The starting design is a 124-residue nanobody that sits against a mostly helical face of an SCP domain-containing protein from Caenorhabditis, using its three binding loops (CDRs) and part of its framework. Nothing here comes from an experiment: the structures and every effect on binding are computed.

The target sequence is MYFGIALLLSVFQLVVHAQFRANTQQFIVDIHNTFRSKVAKGTYVAQGITKPAGSNILKMKWDSTLAASAQAYVNTCPSVHSNTPGVGESIYTRGTTLPIAGLDVYGGAAAVAWEQEFQRFGWASNIFTMANAYPTDTTTAHATQMAWATTGLVGCGVKNCGPDPQQPIYNRAMVVCHYKSLGNILNQQIYKSGATCSECPAGTSCEAATGLCA

The nanobody starts as EVQLLESGGGEVQPGGSLRLSCAASGFTFSNYLMSWYRQAPGKQREWVSYIISDGLSLYAESVKGRFTISRDNAKNTLYLQMSSLRAEDTAVYYCAKDGYGPPPDDPRDGKPVWGQGTLVTVKP

Here is the predicted structure of the unmutated complex.
Amino acid sequence: MYFGIALLLSVFQLVVHAQFRANTQQFIVDIHNTFRSKVAKGTYVAQGITKPAGSNILKMKWDSTLAASAQAYVNTCPSVHSNTPGVGESIYTRGTTLPIAGLDVYGGAAAVAWEQEFQRFGWASNIFTMANAYPTDTTTAHATQMAWATTGLVGCGVKNCGPDPQQPIYNRAMVVCHYKSLGNILNQQIYKSGATCSECPAGTSCEAATGLCA
Amino acid sequence: EVQLLESGGGEVQPGGSLRLSCAASGFTFSNYLMSWYRQAPGKQREWVSYIISDGLSLYAESVKGRFTISRDNAKNTLYLQMSSLRAEDTAVYYCAKDGYGPPPDDPRDGKPVWGQGTLVTVKP
């Protein structure tokens, strides 16, 4: 005999609001799209190599559902990925010896740090492989998710996670971004090489100023 | 060695303007997010603004609409144009090179490198 009381309590979902202010949400999107536009136009340079133009790169938009899921996860101050099905996930931790007085600053810092992986470690292949993810000290997997042509949605959360348990003089700010459609699919192209916008997905058209499919 | 040298501070009347400069050396300036922070007497250091290499910028709410951050990548120089200054803007202003990696992954890039600061005093 089952009572429905436990089922009623278990289906009540908590609504979690993103802590990033609206202008910071737009700033995070703008960093992604500025980077994606360079790739789409064939002007992105990493370690002296100019990446070929992209034919199918979507313009990203902020998604409030992804932001809520990212915020819920970052509120746990995680040390591992959430493994949320169908969602790409990037995690950033910034340590500082200063008190953490505001959180909006870390949204752009995270996005810049993730893109910088291509500058530090290069971008040789347009096929995502385990070499992008491992070893973790030379990962480019956050940058490949930012570049992932078919990912059109991003949402991020931020948390003051307090002292680092292993180095307590550092206070931690953490950022989690969730992406959809998820990228970093093993053995798939990060983006299609070709004339800018020449293969925009159905339902989108070329935004001439950016070279992104919108 | 990374070096950041701020200049342009001084005394100003309320409603006045100042332009701060930061000369940077010892790193590839154009590759890094650059920031301004400030510290008022007896208070903790707080973030003011940053700018990425492509020119996109973000501001603290307390300075939005009054301060403009800019950079000249060819001259390795960061700027802060301050206008409509108020008494609460009195502080030592610091230029900072912000790191791109978290401490566990790349500790060399997880800590800001600070300049020595330049004092801005807005008279009451």

Residues are numbered sequentially along each chain, not by an antibody scheme. In the binder's CDR2, Tyr50, Leu56 and Leu58 gather around the target's Phe27, while Asp54 pairs with the target's Lys38. CDR1 meets the target's Val112 and Gln116, CDR3 reaches its Arg94, and the framework rests on its Leu98, Pro99 and Val105. Each trial modifies the best design so far, called the reference, and is judged against it.

The first trial swaps Pro112 to Glu in CDR3, where the proline only grazes the target's Arg94. How does this change the binder's engagement? Predicted engagement is about the same, so the reference stays. The glutamate forms a salt bridge with Arg94, but the binder's Leu33 loses its contact with the target's Val112, and the two effects may cancel.

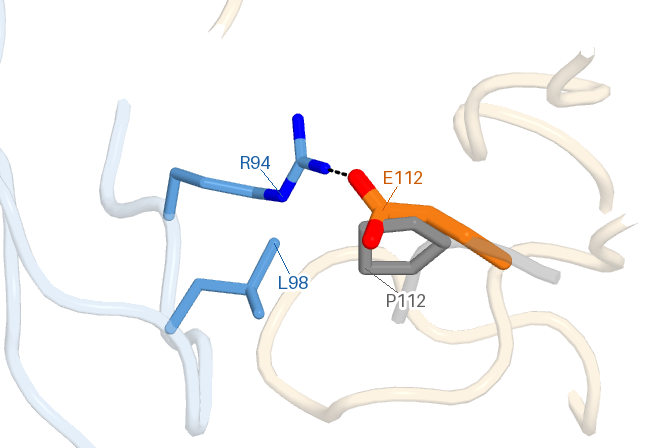
Pro112 to Glu is shown with the old side chain in gray, the new one in orange, and the target's Arg94 and Leu98 in blue. These views use one predicted model apiece and draw its polar contacts as dashes; the text goes by what most predictions agree on, which may be fewer bonds.

Also in CDR3, Gly101 brushes the target's Arg120. Is it true that swapping Gly101 to Arg costs some binding? Yes, and the predicted loss is large. No reliable bound arrangement emerges, so the cause is a guess: a long, positive side chain may crowd and repel Arg120.

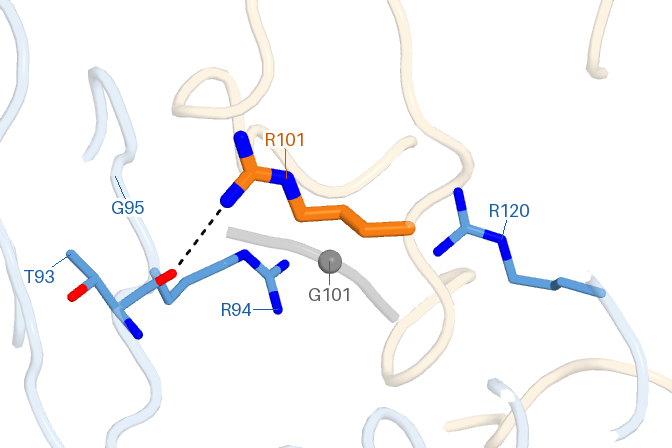
Gly101 to Arg appears with the target's Thr93, Arg94, Gly95 and Arg120.

The next trial combines Asp98 to Tyr, Gly99 to Glu and Asp106 to Trp. Of these binder residues, only Asp98 holds the target steadily, through packing and a salt bridge with its Arg94. Do variant and reference bind about equally? They are predicted to, and the reference stands. The binder shifts, with Tyr98 lying against the target's Arg94 and Ala109 and the other new residues making only glancing contact. Aromatic packing may make up for the lost charge pair.

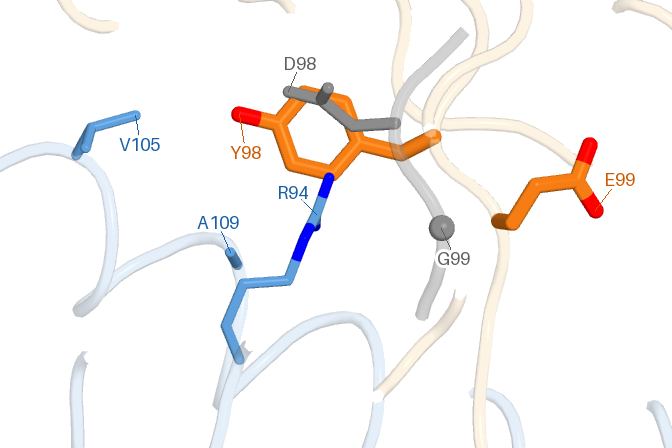
Asp98 to Tyr and Gly99 to Glu appear with the target's Arg94, Val105 and Ala109.

What happens to engagement when the binder's Gly99, which has no lasting contact, alone goes to Arg? In the model it hardly changes, and the swap is dropped. Arg99 and the binder's Tyr100 both gain packing against the target's Arg120. Repulsion may offset this, since the two arginines lie close and the binder's Asp54 now nears the target's Glu115.

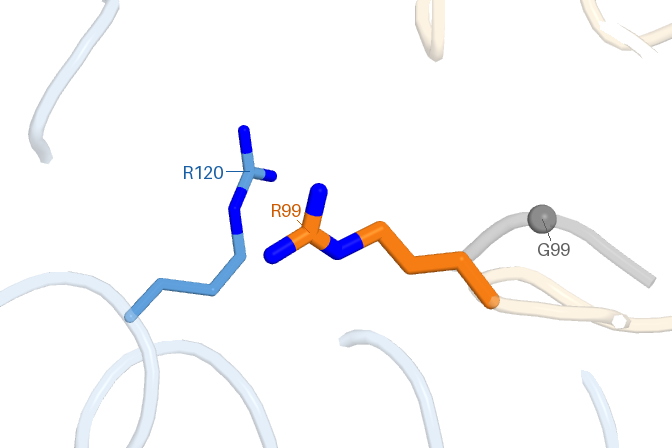
Gly99 to Arg is drawn beside the target's Arg120.

Would swapping the binder's Gly101 to Ile, at its faint contact with the target's Arg120, cost binding? It would: predicted binding is weaker, and the binder cannot be placed with confidence. Since both a charged and a hydrophobic replacement do worse, this spot may need glycine's small size or backbone freedom.

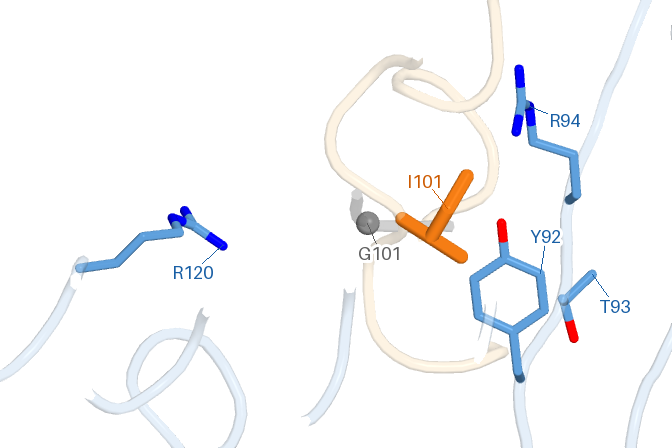
Gly101 to Ile appears with the target's Tyr92, Thr93, Arg94 and Arg120.

In CDR2, Asp54 rests on the target's Thr34 and forms a salt bridge with its Lys38. Does an Asp54 to Lys variant bind about as well as the reference? No, it is predicted to bind far worse, with no dependable structure for the complex. The likely reason is that reversing the charge turns attraction to Lys38 into repulsion.

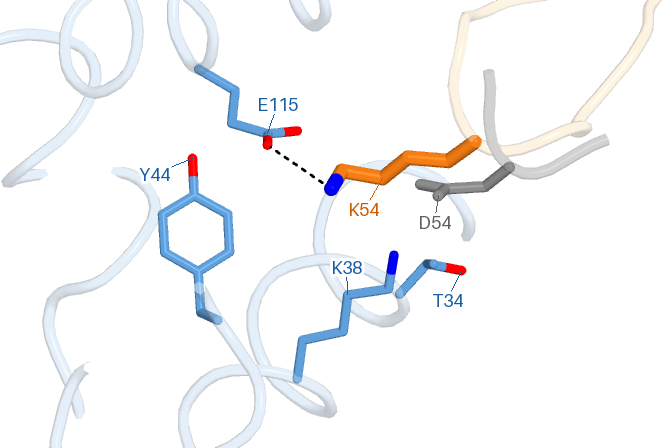
Asp54 to Lys is shown among the target's Thr34, Lys38, Tyr44 and Glu115.

Three CDR3 swaps come together next: Tyr100 to Pro, Pro107 to Asp and Pro112 to Glu. Tyr100 lies on the target's Val112 and Ala113, Pro107 has no regular partner, and Pro112 skims the target's Arg94. How does engagement respond? Computed engagement stays about level, so none is kept. Pro100 packs only against Ala113, Asp107 remains free, and Glu112 gains a salt bridge to Arg94 and a hydrogen bond to the target's Thr96. The polar gains may balance the lost packing.

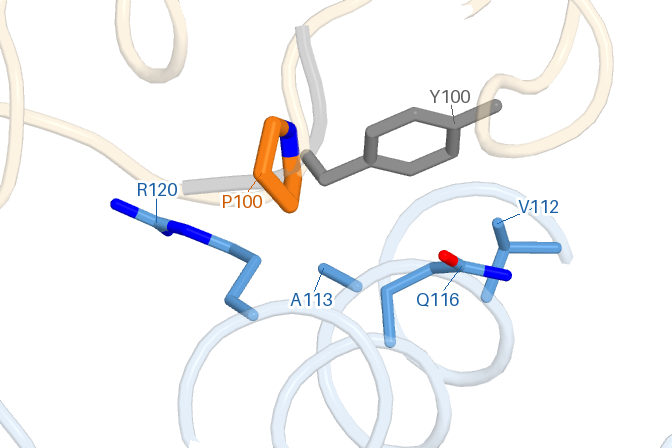
Tyr100 to Pro appears with the target's Val112, Ala113, Gln116 and Arg120.

The binder's Arg108 makes no lasting contact with the target. True or false: would Arg108 to Pro give up some binding? False. Predicted binding improves, and this variant becomes the reference. The proline has no steady contact either, so contacts don't explain the gain. Its ring restricts the backbone and may help hold CDR3 in a useful shape.

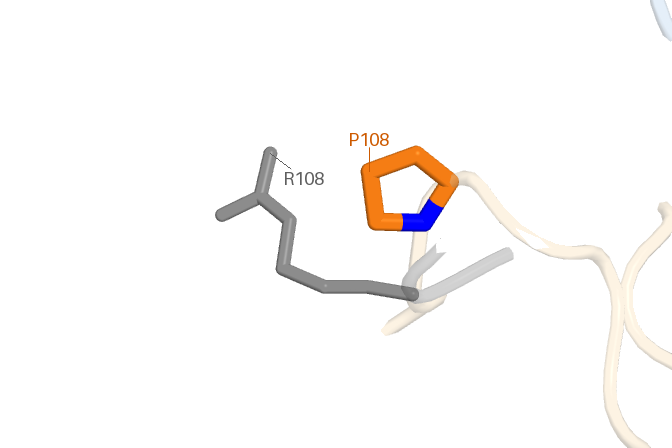
Arg108 to Pro is shown with no target residue close enough to draw.

The binder's Leu56 nestles against Phe27, Asp30 and Ile31 on a target helix. Is a Leu56 to His variant an even match for the reference? No, its modelled binding is far worse, and its placement is uncertain. A flat, polar ring probably suits the greasy surfaces of Phe27 and Ile31 less well than leucine does.

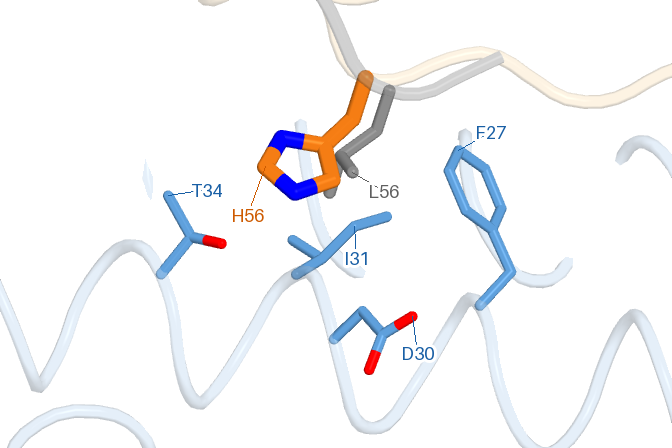
Leu56 to His is drawn with the target's Phe27, Asp30, Ile31 and Thr34.

Another trial joins Leu56 to Ile, Ser57 to Phe and Gly110 to Trp. Beside Leu56 and its helix contacts, the binder's Ser57 grazes the target's Phe27, while Gly110 makes a backbone hydrogen bond to the target's Arg94. What does the trio do to engagement? It sharply weakens predicted engagement and leaves no trustworthy contacts to read. Two large rings in place of small residues could cause crowding, but the altered branching at position 56 could matter too.

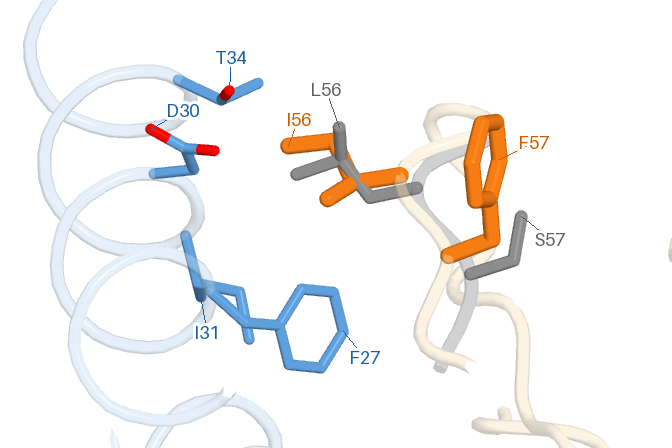
Leu56 to Ile and Ser57 to Phe appear with the target's Phe27, Asp30, Ile31 and Thr34.

Now take Tyr50 to Trp, Asp98 to Glu and Pro103 to Asn. The binder's Tyr50 fits against the target's Phe27, Val105 and Gly108, hydrogen bonding to the backbone of the latter two. Asp98 pairs with the target's Arg94, and Pro103 leans on the target's Arg120. Do these swaps cost binding? Yes, the computed loss is large, and no clear binding mode remains. Tryptophan is bulkier and lacks tyrosine's hydroxyl, a plausible cause, though this trial cannot separate the three.

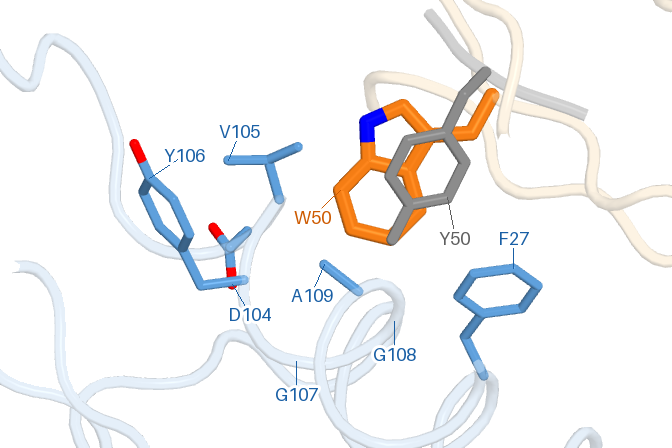
Tyr50 to Trp is shown with the target's Phe27 and the stretch from Asp104 through Ala109.

The next set is Leu33 to Trp, Tyr59 to Phe and Tyr100 to Phe. In the current reference, Leu33 presses on the target's Val112, Tyr59 just reaches the target's Arg21, and Tyr100 only skims the target's Tyr92 and Gln116. Do the two designs bind about equally? No, the variant is predicted to bind worse. Yet Trp33 covers the target's Gly108, Ala109 and Val112, Phe100 meets the target's Arg94, Val105, Tyr106 and Ala109, and Phe59 still grazes Arg21. These broader contacts don't explain the loss, and they show that more contact need not make a better design.

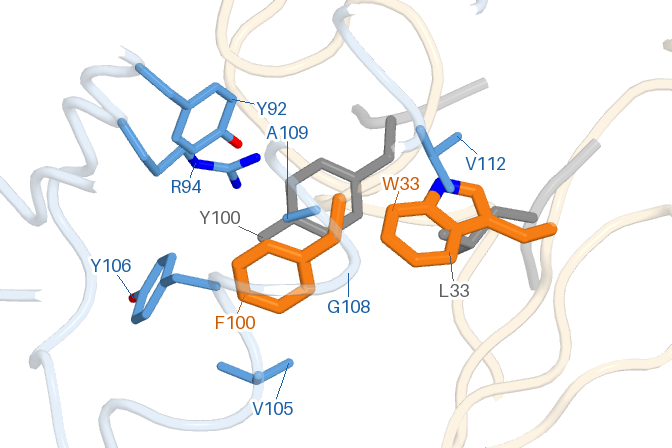
Tyr100 to Phe and Leu33 to Trp appear with target residues including Arg94, Val105, Ala109 and Val112.

How is engagement affected by Leu56 to Pro, which replaces the binder's leucine lying on the target's Phe27, Asp30 and Ile31? It is predicted to fall steeply, with no convincing fit. Proline lacks leucine's reach and may also distort the CDR2 backbone.

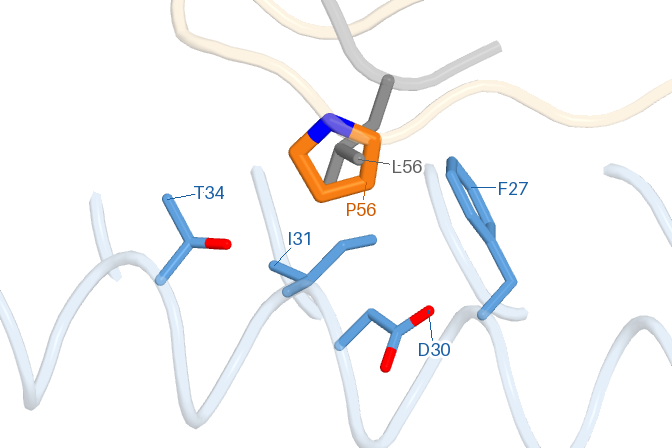
Leu56 to Pro is drawn with the target's Phe27, Asp30, Ile31 and Thr34.

Would Leu56 to Trp, setting a larger side chain against those same three target residues, sacrifice binding? Yes, a great deal in the prediction, and the complex is again poorly defined. Tryptophan offers plenty of hydrophobic surface, so size and shape probably matter here as well.

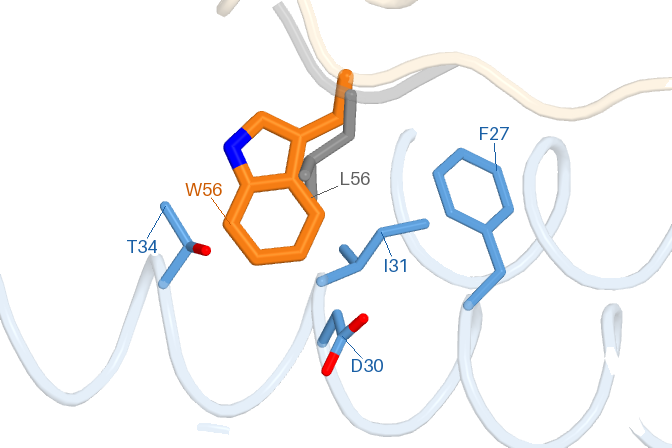
Leu56 to Trp appears beside the target's Phe27, Asp30, Ile31 and Thr34.

Leu56 to Asn, Pro103 to Trp and Gly110 to Glu together alter the binder's contacts with the target's Phe27 helix, Arg120 and Arg94, respectively. Does this variant bind on a par with the reference? No, it is expected to bind far worse, and its contacts cannot be trusted. A polar residue at position 56 is a reasonable suspect given the single swaps there, but the other two may contribute.

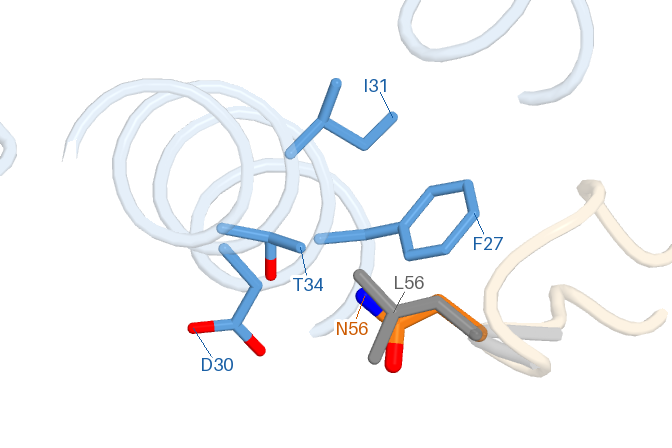
Leu56 to Asn is shown with the target's Phe27, Asp30, Ile31 and Thr34.

Next come Tyr50 to Lys, Ser57 to Asp and Lys111 to Arg. Tyr50 grips the target's Phe27, Val105 and Gly108, Ser57 brushes Phe27, and Lys111 both packs and hydrogen bonds with the target's Tyr170. Where does that leave engagement? It is much weaker in the model, which finds no secure placement. Losing the tyrosine's ring and hydroxyl would fit both trials that replace it, although neither isolates that swap.

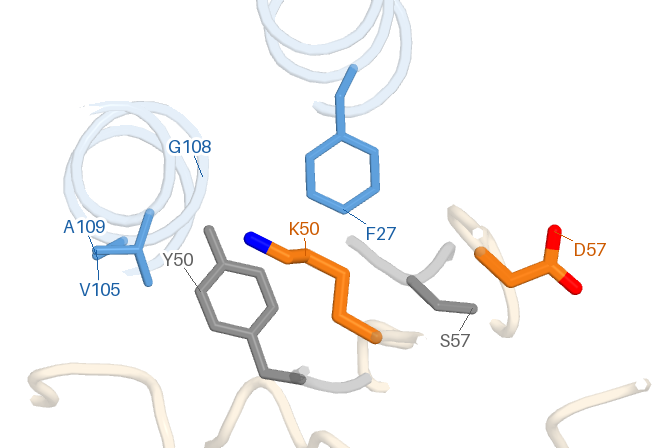
Tyr50 to Lys and Ser57 to Asp appear with the target's Phe27, Val105, Gly108 and Ala109.

Consider Ser57 to Ala, Pro107 to Asp and Asp109 to Ser. The binder's Ser57 lightly touches the target's Phe27, and the other two have no stable contact. Is binding lost? No, predicted binding improves greatly, and all three swaps enter the reference. Contacts at these positions are unchanged and offer no explanation. Alanine may suit the edge of a hydrophobic patch, or CDR3 may settle differently, but no single swap can take the credit.

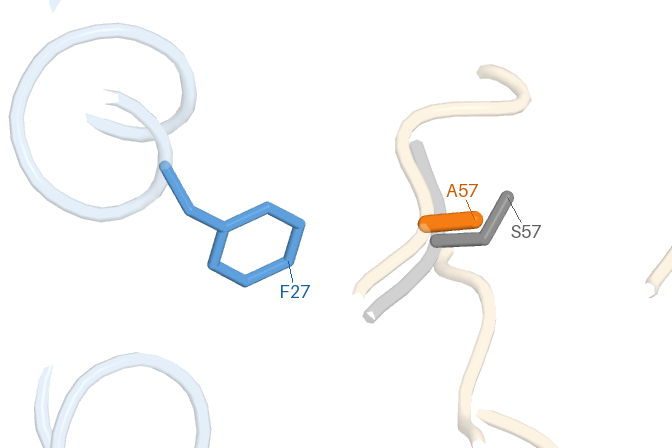
Ser57 to Ala is drawn beside the target's Phe27.

The binder's Ile52 makes only light contact with the target's Ile31 and Val112. Does an Ile52 to Thr variant bind about the same as the reference? No, it is predicted to bind far better, and it becomes the reference. Threonine grazes the same residues plus the target's Phe27. Elsewhere, the binder's Asn31 regains a backbone hydrogen bond to the target's Gln116, and Tyr100 gains packing against the target's Arg120. The smaller side chain may let the whole binder seat more snugly.

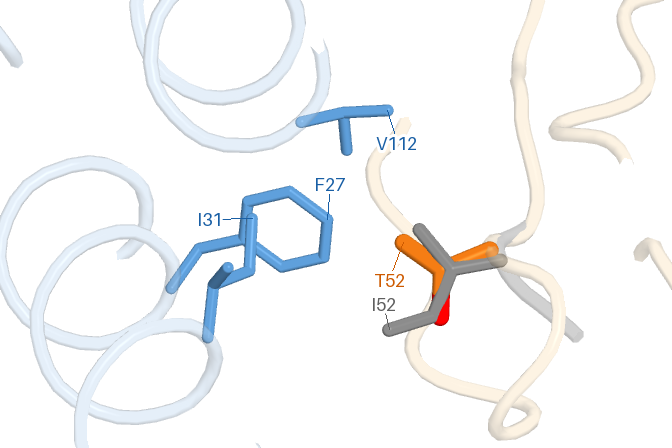
Ile52 to Thr appears with the target's Phe27, Ile31 and Val112.

That variant is the best design overall, carrying Ile52 to Thr, Ser57 to Ala, Pro107 to Asp, Arg108 to Pro and Asp109 to Ser. It is predicted to bind far better than the start, and its interface is modelled with confidence.

Its sequence is EVQLLESGGGEVQPGGSLRLSCAASGFTFSNYLMSWYRQAPGKQREWVSYITSDGLALYAESVKGRFTISRDNAKNTLYLQMSSLRAEDTAVYYCAKDGYGPPPDDDPSGKPVWGQGTLVTVKP

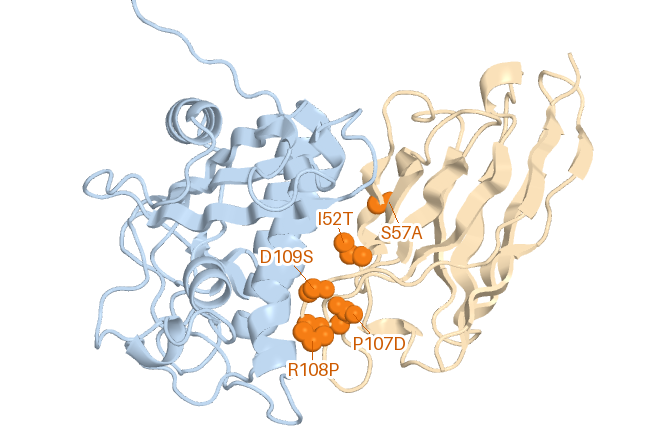
The whole final complex shows the target in pale blue and the binder in pale orange, with side chains that differ from the start as orange spheres.

So what does this target want? The predictions favor a hydrophobic CDR2 cluster around the target's Phe27: leucines at binder positions 56 and 58, and a tyrosine at 50 that also hydrogen bonds to the target's backbone. They favor an acidic residue at 54 facing the target's Lys38. In the best design, the binder's Tyr100, Pro103, Asp106 and Pro108 surround the target's Arg120 with packing, a salt bridge and a backbone hydrogen bond, while Gly110 holds the target's Arg94. The framework aromatics Tyr37, Trp47 and Trp114 cover the target's Leu98 and Val105.

The predicted gains come from binder positions that originally have little or no contact: threonine at 52, proline at 108, and the combination of Ala57, Asp107 and Ser109. An added salt bridge to the target's Arg94 brings no clear benefit in the variants tried. The predictions argue against replacing the binder's Leu56, reversing the charge of Asp54, putting a large side chain at Gly101 and, less certainly, giving up Tyr50.